# Fitting a nanobody to the helices and loops of an S-layer homology domain

The target was an S-layer homology domain-containing protein from Lysinibacillus sphaericus, and its binding site posed a mixed chemical problem. Helices presented hydrophobic side chains among charged ones, while a glycine-rich loop beside them exposed polar backbone. Covering such a surface means burying the greasy parts without depriving the polar groups of partners.

Target sequence: MASAAGFSDVAGNDHEVAINALADAGIINGYADGSFKPNQTINRGQVVKLLGRYLEAQGQEIPADWNSKQRFNDLPVTAEEELVKYAALAKDAGVFNGSNGNLNASQTMQRQQMAVVLVRAIKE

Starting nanobody: QVQLQESGGGSVQAGGSLRLSCVASGSTDSIRQTDWYRQAPGKQRELVAGINTFGLTMYGDFVKGRFTISRDNAKNTVYLQMDSLKPEDTAVYYCAAIPRGSRTSRDGYWGHGTQVTVSS

Predicted complex (target, then binder):
Amino acid sequence: MASAAGFSDVAGNDHEVAINALADAGIINGYADGSFKPNQTINRGQVVKLLGRYLEAQGQEIPADWNSKQRFNDLPVTAEEELVKYAALAKDAGVFNGSNGNLNASQTMQRQQMAVVLVRAIKE
Amino acid sequence: QVQLQESGGGSVQAGGSLRLSCVASGSTDSIRQTDWYRQAPGKQRELVAGINTFGLTMYGDFVKGRFTISRDNAKNTVYLQMDSLKPEDTAVYYCAAIPRGSRTSRDGYWGHGTQVTVSS
């Protein structure tokens, strides 16, 4: 059985090690053309949900009050259920505290920056 | 083995909506990401959307918020909600599953595709 091929577009990238480690763990994935697309954008809400689901897979429980205690000024408990749940878990675990009380779910970053954020959060 | 079956394609006028479904069967425990790709005649296949087991989504640049990918694990189904459809969205839409041991859908399982036609 062949091992997973390397990405065509991350050699020499400052974050190559982080990208490859997360990909081998199945936490992030590439595209059908063999690329990772390190400069493509992703939003903070996606990162928060990924962090929360990772913490849950590691055995942490979604807070019992996820749907009654608002944790970010811009995230009412009536918003998207998965985002509310996993933002609560990530916040209470201390791995995602937001900015000035806000989650800023629609704020974007590059995929290579996502890899750095995820590695730092997971290693803590 | 994993088998994927797309459905929900069809014809719609510009501005309309469609919801595509991708039902997985077989060794579905091995799937760690499911993607939608599309291919129009004479063009290369391109990512529309993807979702992994941790809920991370990705979208092609052309989507611009018009499409939403979601997953129902109880039904082994991944959905693509397509709103504000344009004639440029006309293509065959393929579902692909990335199994454990792969980093991309290149070596994954693919459905047969479902046609989406958007008329002006």

All structures and binding effects here were computed rather than measured, so however plausible, they remain predictions. Numbering is sequential along each chain and follows no antibody scheme.

At the start, the nanobody's CDR2 lay against target I27, Q46, L50, R53, Y54 and M114. Its CDR3 and framework gathered around the target loop from N29 to G34, with one arginine reaching to target D24. At each step a script changed the best design so far, called the template, and the variant was compared with it.

## Step 1: R32I and F54Y

Binder R32, in CDR1, only grazed target N29, while F54, in CDR2, packed against target I27, L50, R53 and Y54. With R32I and F54Y, interaction with the target was predicted to be favoured, and the pair entered the template.

I32 now rested on target G26. The tyrosine kept the phenylalanine's partners and added a hydrogen bond from its backbone to target R53. Closer packing in CDR1 may have helped, but neither change was tested alone here.

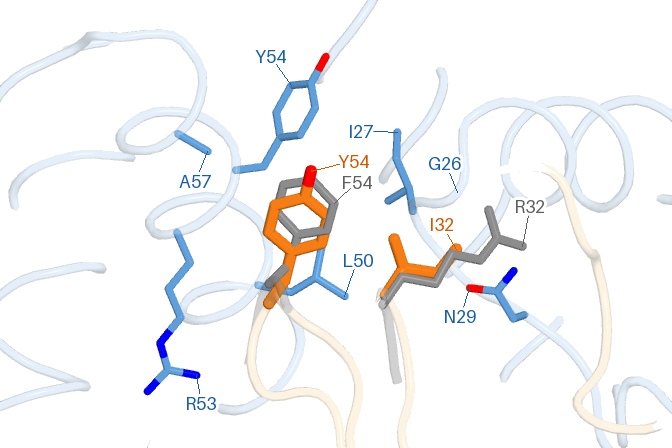
R32I and F54Y near target G26, I27, L50, R53 and Y54, with old side chains gray, new ones orange and target residues blue. The close-ups each come from a single predicted structure, whose polar contacts are dashed; some don't hold up in repeat predictions, and the text doesn't count them.

## Step 2: N52D, L56P and S105D

In CDR2, N52 hydrogen-bonded to the backbone of target I27, and L56 packed on target Q46, L50 and M114. In CDR3, S105 bonded to the backbone of target A32. Together, the changes made for a far worse predicted binder and were dropped.

The variant could not be placed confidently, so it had no contacts to interpret. Aspartate cannot donate a side-chain hydrogen bond and proline restricts the backbone, either of which could have mattered.

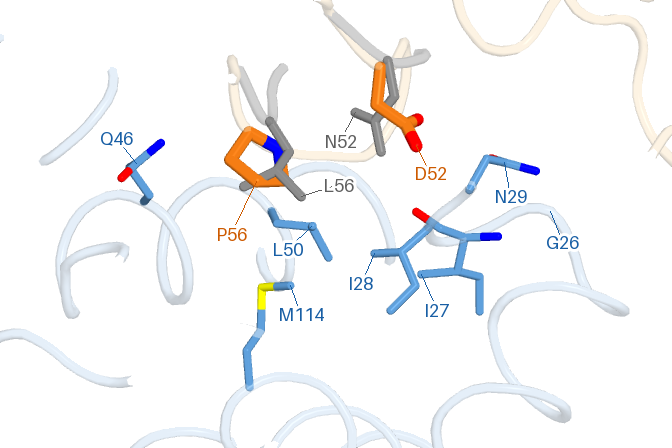
L56P and N52D laid onto the earlier pose, near target I27, Q46, L50 and M114.

## Step 3: Q33E, R103Y and T104D

Binder Q33, in CDR1, bonded to the backbone of target G30. In CDR3, R103 formed a salt bridge with target D24 amid contacts including F7 and N20, and T104 packed on target F7, G30 and Y31. Predicted binding suffered badly, and the template stood.

No reliable pose emerged. Losing the salt bridge while adding two acids plausibly suited this region poorly.

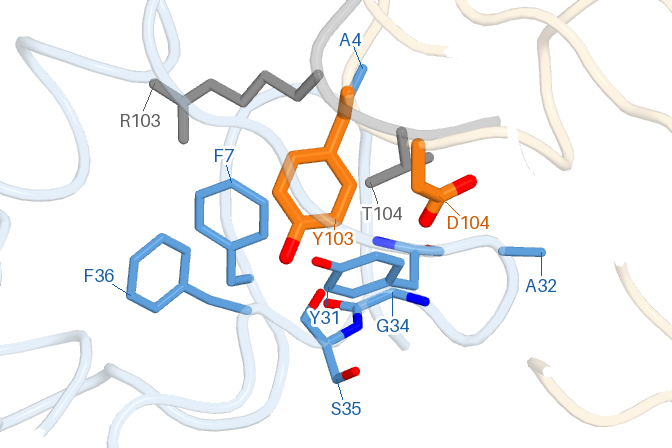
R103Y and T104D laid onto the earlier pose, near target F7, Y31, A32 and G34.

## Step 4: G55D, T104S and D107V

Binder G55, in CDR2, and D107, in CDR3, only brushed target R53 and A4 respectively, while T104 lay on target F7, G30 and Y31. In the model, these changes appeared to leave the nanobody much worse at binding, and none was kept.

Its placement was uncertain. Serine lacks threonine's methyl group and may have packed less well, but the old contacts hardly explained so large a loss.

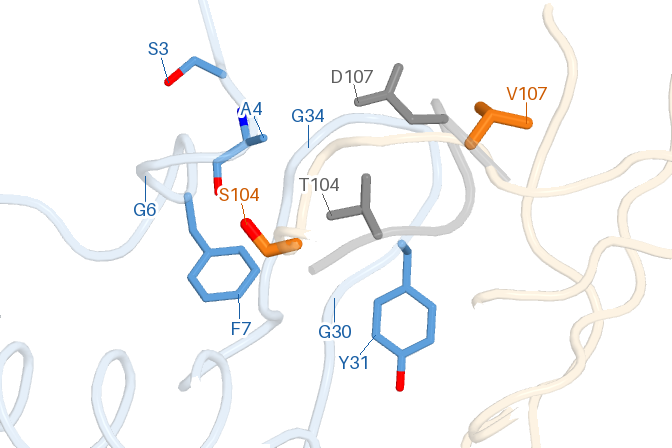
T104S and D107V laid onto the earlier pose, near target A4, F7, G30 and Y31.

## Step 5: D35E, L56I and Y59F

Binder D35, in CDR1, was at the edge of contact with target G30 and Y31. L56 sat on target Q46, L50 and M114, and Y59, in CDR2, bonded through its backbone to target Q40. Expected affinity fell far below the template's, and the changes were discarded.

All three were conservative, yet no convincing pose remained. Phenylalanine could still have made the backbone bond, so the longer acid or the reshaped side chain at 56 seemed likelier causes.

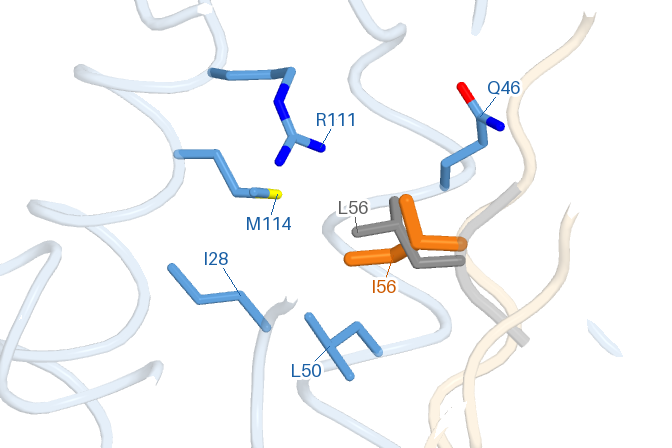
L56I among target I28, Q46, L50, R111 and M114.

## Step 6: G108S

Binder G108, in CDR3, had no steady contact with the target. Under G108S, the modelled interaction was favoured, and serine was carried forward.

S108 packed on target A32. Binder D35 gained a hydrogen bond to that residue's backbone, and framework Y37 gained packing and a bond to the backbone of target D33. In exchange, binder T57 lost a bond to target Q46, and R103 lost contacts with target A23 and G30. Serine, less flexible than glycine, may have settled CDR3 against the target loop.

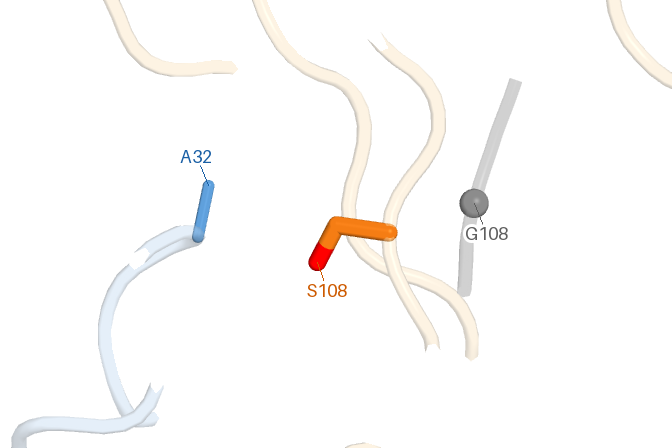
G108S beside target A32.

## Step 7: D35T and L56E

Binder D35 now packed on target Y31 and bonded to the backbone of A32, while L56 touched target I42, Q46, L50 and M114. The pair made for a much poorer binder in the prediction and was set aside.

No trustworthy pose was found. Burying glutamate among largely hydrophobic residues would be costly, although replacing D35 could also have contributed.

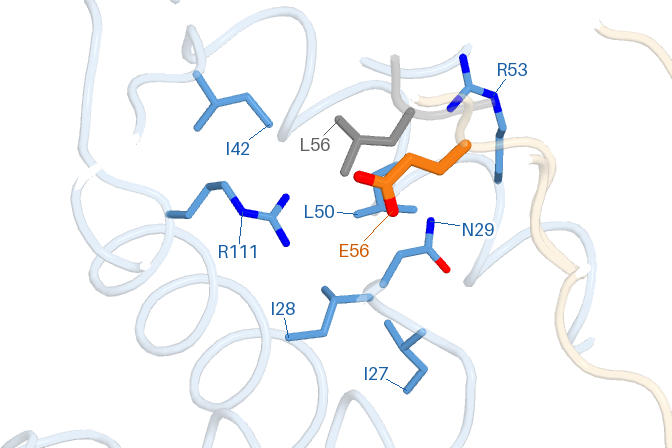
L56E near target I28, I42, L50 and R111.

## Step 8: M58V

Binder M58, in CDR2, packed against target Y31. With valine there, computed binding suffered severely, and methionine stayed.

This change alone was enough to lose a confident pose. Valine branches right beside the backbone, so its shape may have crowded a spot that an unbranched side chain could fit.

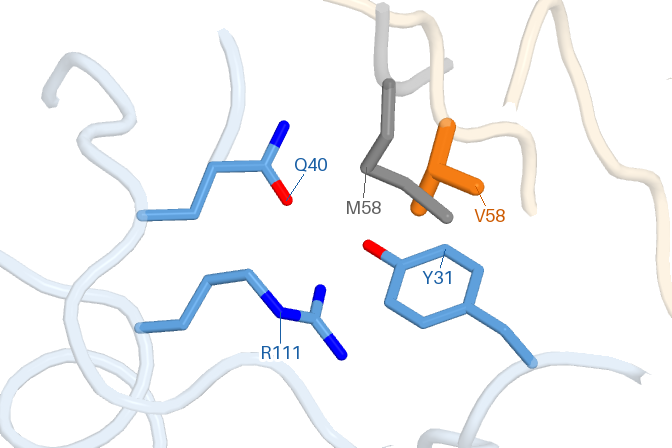
M58V near target Y31, Q40 and R111.

## Step 9: G55Y

Binder G55 made only glancing contact with target R53. In the model, G55Y appeared to leave the nanobody better at binding, and it joined the template.

The new tyrosine packed on that arginine. Aromatic rings lie well against both the aliphatic stem and the charged head of arginine, which probably supplied contact that glycine could not.

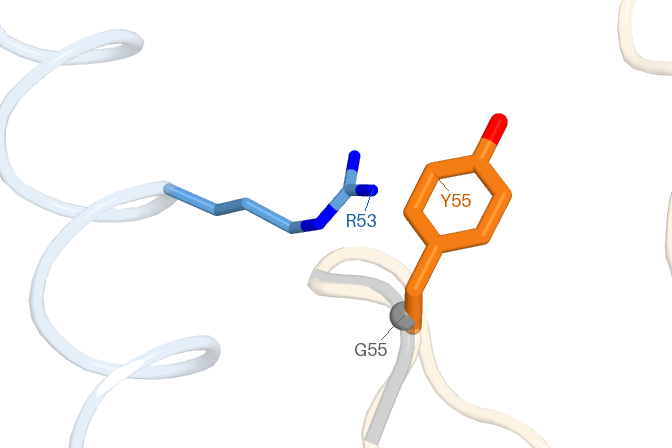
G55Y beside target R53.

## Step 10: M58S

Binder M58 now touched target Y31 and Q40. With serine, predicted affinity showed no real departure from the template, which was retained.

S58 still packed on target Y31 and also hydrogen-bonded to it, perhaps offsetting the lost bulk. That such a small residue was tolerated suggested that valine's problem had been shape.

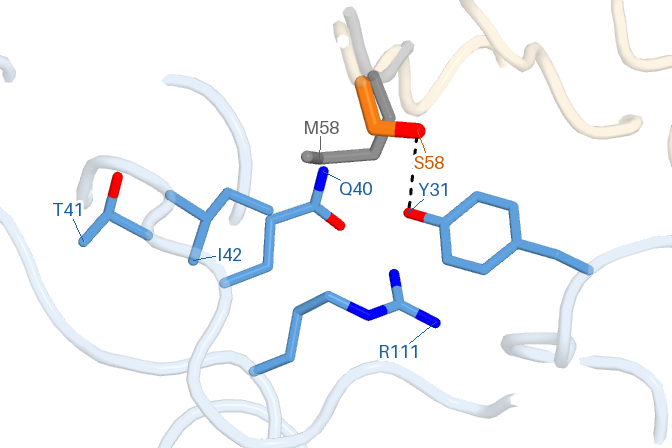
M58S near target Y31, Q40 and I42.

## Step 11: I32N and Y54I

Binder I32 lay on target G26 and N29, and binder Y54 on target I27, R53 and Y54. Under these changes, interaction was predicted to be strongly disfavoured, and both were rejected.

The pose became unreliable. Isoleucine is hydrophobic but lacks a ring's broad face, a plausible cause that could not be separated from I32N.

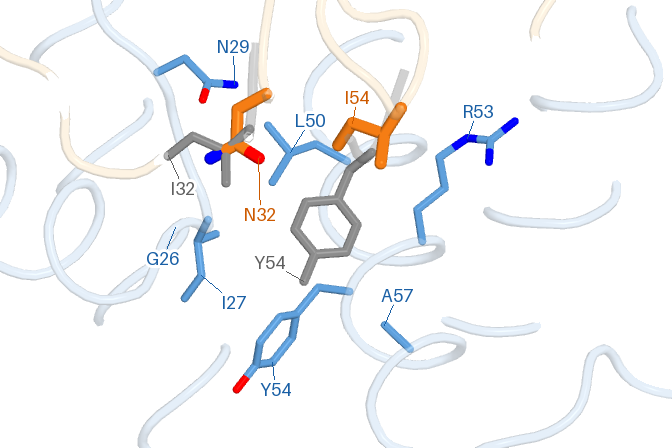
Y54I and I32N near target G26, I27, N29, R53 and Y54.

## Step 12: Y54H and S108L

Binder Y54 covered target I27, R53 and Y54, while S108 sat against target A32. The combination made for a far weaker modelled binder, leaving the template unchanged.

There was no dependable pose to inspect. Histidine's ring may have been too small and polar for its patch, or leucine too bulky beside the target loop.

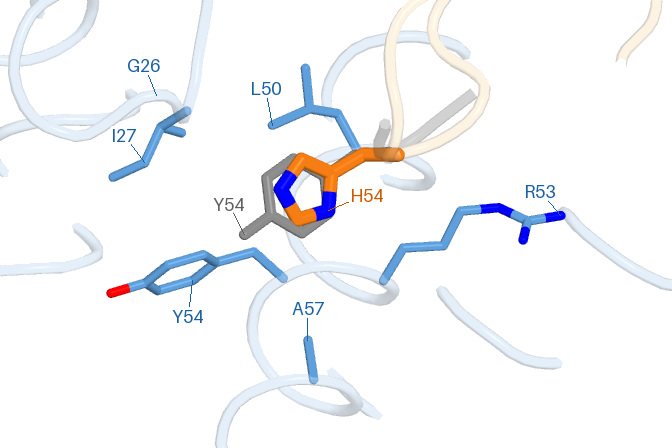
Y54H laid onto the earlier pose, near target I27, L50, R53 and Y54.

## Step 13: D35S and Y54G

Binder D35 bonded to the backbone of target A32, and binder Y54 packed on target I27, R53 and Y54. Predicted binding deteriorated sharply, and neither change was adopted.

The nanobody could not be positioned with confidence. Glycine would have stripped away the ring's packing altogether, and serine may have been too short to replace the aspartate.

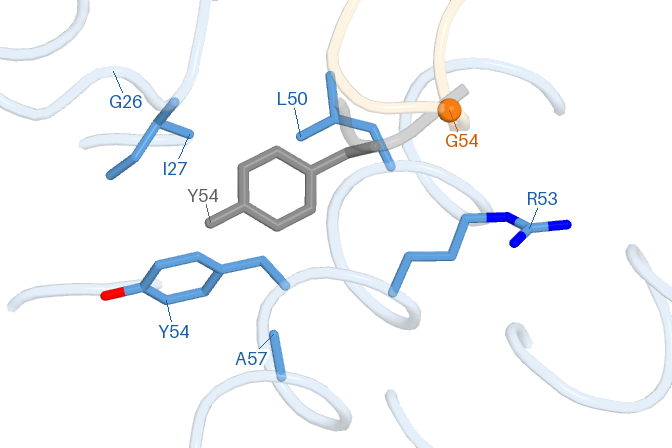
Y54G laid onto the earlier pose, near target I27, L50, R53 and Y54.

## Step 14: S102Y and R103D

In CDR3, S102 skimmed target F7. R103 packed on target A5, G6 and F7, bonded to N20 and paired with D24. In the model, the changes appeared to leave the nanobody far worse at binding, and they were dropped.

No firm pose resulted. Putting an acid opposite target D24 would turn attraction into repulsion, though the added tyrosine might also have interfered.

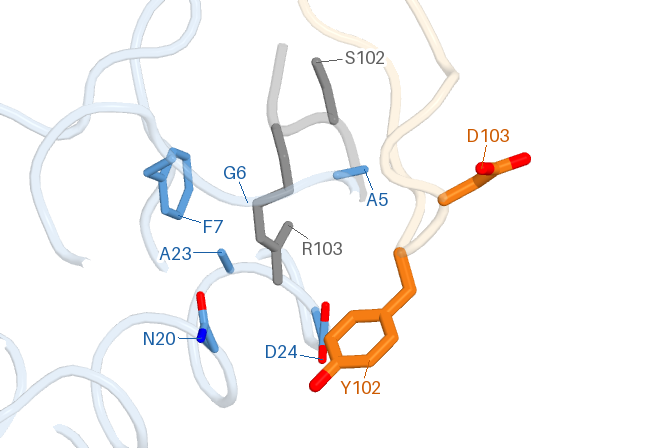
R103D and S102Y laid onto the earlier pose, near target F7, N20, A23 and D24.

## Step 15: D35I, R103Y and S105H

Binder D35 bonded to the backbone of target A32, R103 engaged target N20, D24 and the stretch from A5 to F7, and S105 packed on target D33. Expected affinity declined steeply from the template, which stayed in place.

Placement was again doubtful. Isoleucine could not reproduce the aspartate's hydrogen bond, nor tyrosine the salt bridge, so several losses may have added up.

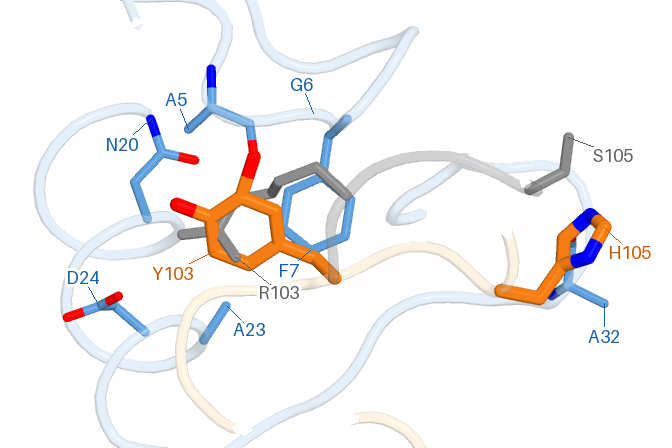
R103Y and S105H near target F7, N20, D24 and A32.

## Step 16: I32H, T53I and M58S

Binder I32 packed on target G26 and N29, T53 in CDR2 scarcely reached target G26, and M58 touched target Y31 and Q40. Under this trio, interaction was predicted to be favoured, and all three entered the template.

H32 packed on target G26 and bonded to its backbone, S58 packed on and bonded to target Y31, and I53 made no lasting contact. Binder N52 gained a bond to target N29, R100 packed on target A25, and G101 made a backbone bond with target A23. Binder Q33 and R103 lost bonds to the backbones of target G30 and N20. Since M58S alone had been neutral, the gain probably involved the other changes, perhaps through histidine's ability to both pack and hydrogen-bond.

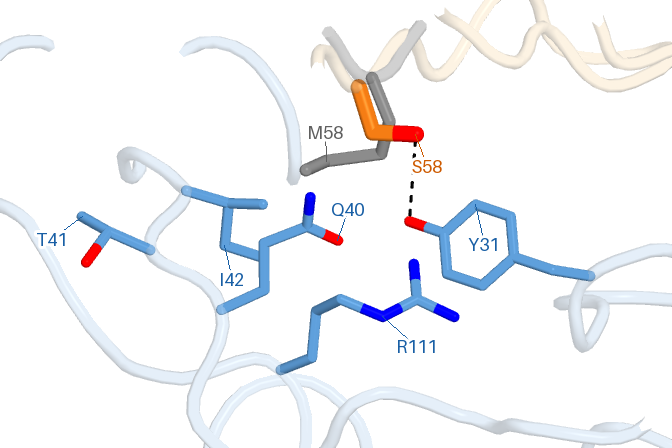
M58S near target Y31, Q40, T41 and I42.

## Step 17: Y54V

Binder Y54 packed on target I27, L50, R53 and Y54. With valine in its place, computed binding suffered greatly, and tyrosine was kept.

No credible pose survived. Made alone, this change showed that hydrophobicity was not enough here; valine probably could not span the patch.

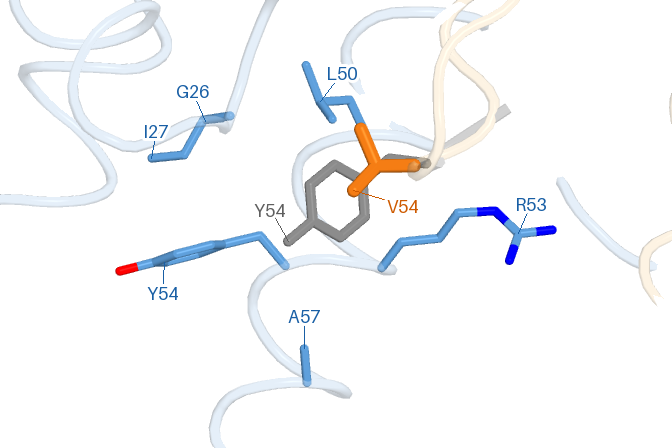
Y54V laid onto the earlier pose, near target I27, L50, R53 and Y54.

## Step 18: Y54F

Binder Y54 again started against target I27, L50, R53 and Y54. In the model, Y54F appeared to leave the nanobody about as good at binding, and the template was retained.

Phenylalanine kept those partners and made a bond from its backbone to target R53, while binder H32 lost its packing on target G26. The ring thus seemed to matter more than the hydroxyl, hinting that the gain in step 1 owed more to R32I.

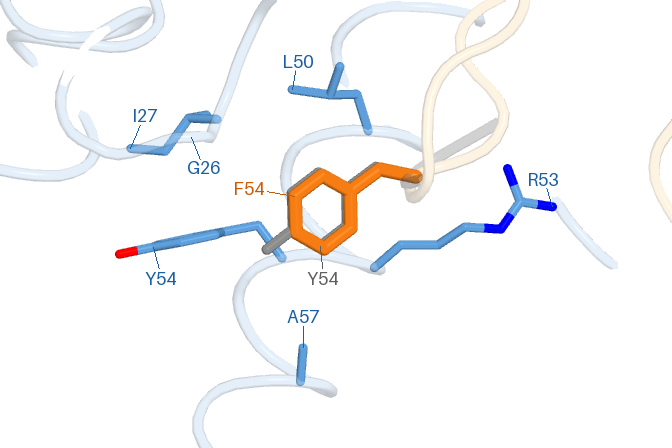
Y54F near target I27, L50, R53 and Y54.

## The resulting design

The best design was the one from step 16, carrying R32H, T53I, F54Y, G55Y, M58S and G108S relative to the start. It was predicted to bind far better than the starting nanobody, with a confidently modelled interface.

Final nanobody: QVQLQESGGGSVQAGGSLRLSCVASGSTDSIHQTDWYRQAPGKQRELVAGINIYYLTSYGDFVKGRFTISRDNAKNTVYLQMDSLKPEDTAVYYCAAIPRGSRTSRDSYWGHGTQVTVSS

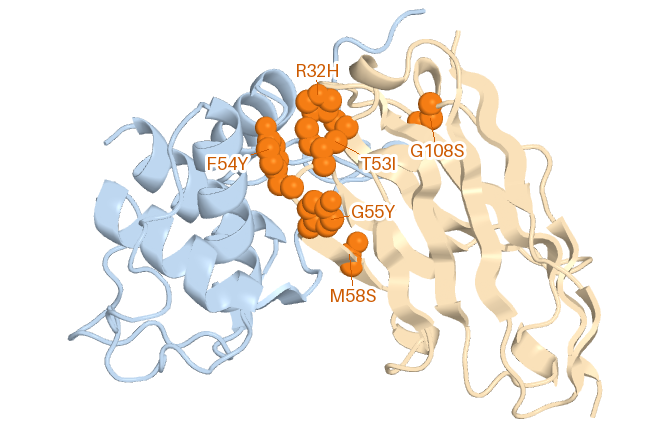
The whole final complex, with the target pale blue, the binder pale orange and side chains that differ from the start as orange spheres.

## What this target wants from a binder

On the helical side, the predictions favour a large aromatic residue, tyrosine or phenylalanine, at binder position 54, covering target I27, L50, R53 and Y54. A tyrosine at 55 adds packing on target R53.

Along the target loop, they favour close packing combined with hydrogen bonds, many to exposed backbone. Histidine at binder 32 meets target G26, while serine at 108, D35 and framework Y37 converge on target A32. Binder position 58 accepts methionine or serine against target Y31.

They also favour keeping binder L56 against target L50 and M114, R103 opposite target D24, and D35 at the loop, although these were only ever changed alongside other residues. The clearest things to avoid are valine at 54 or 58. More tentatively, the predictions argue against other small or polar replacements for the ring at 54, and against acids at 56 or 103.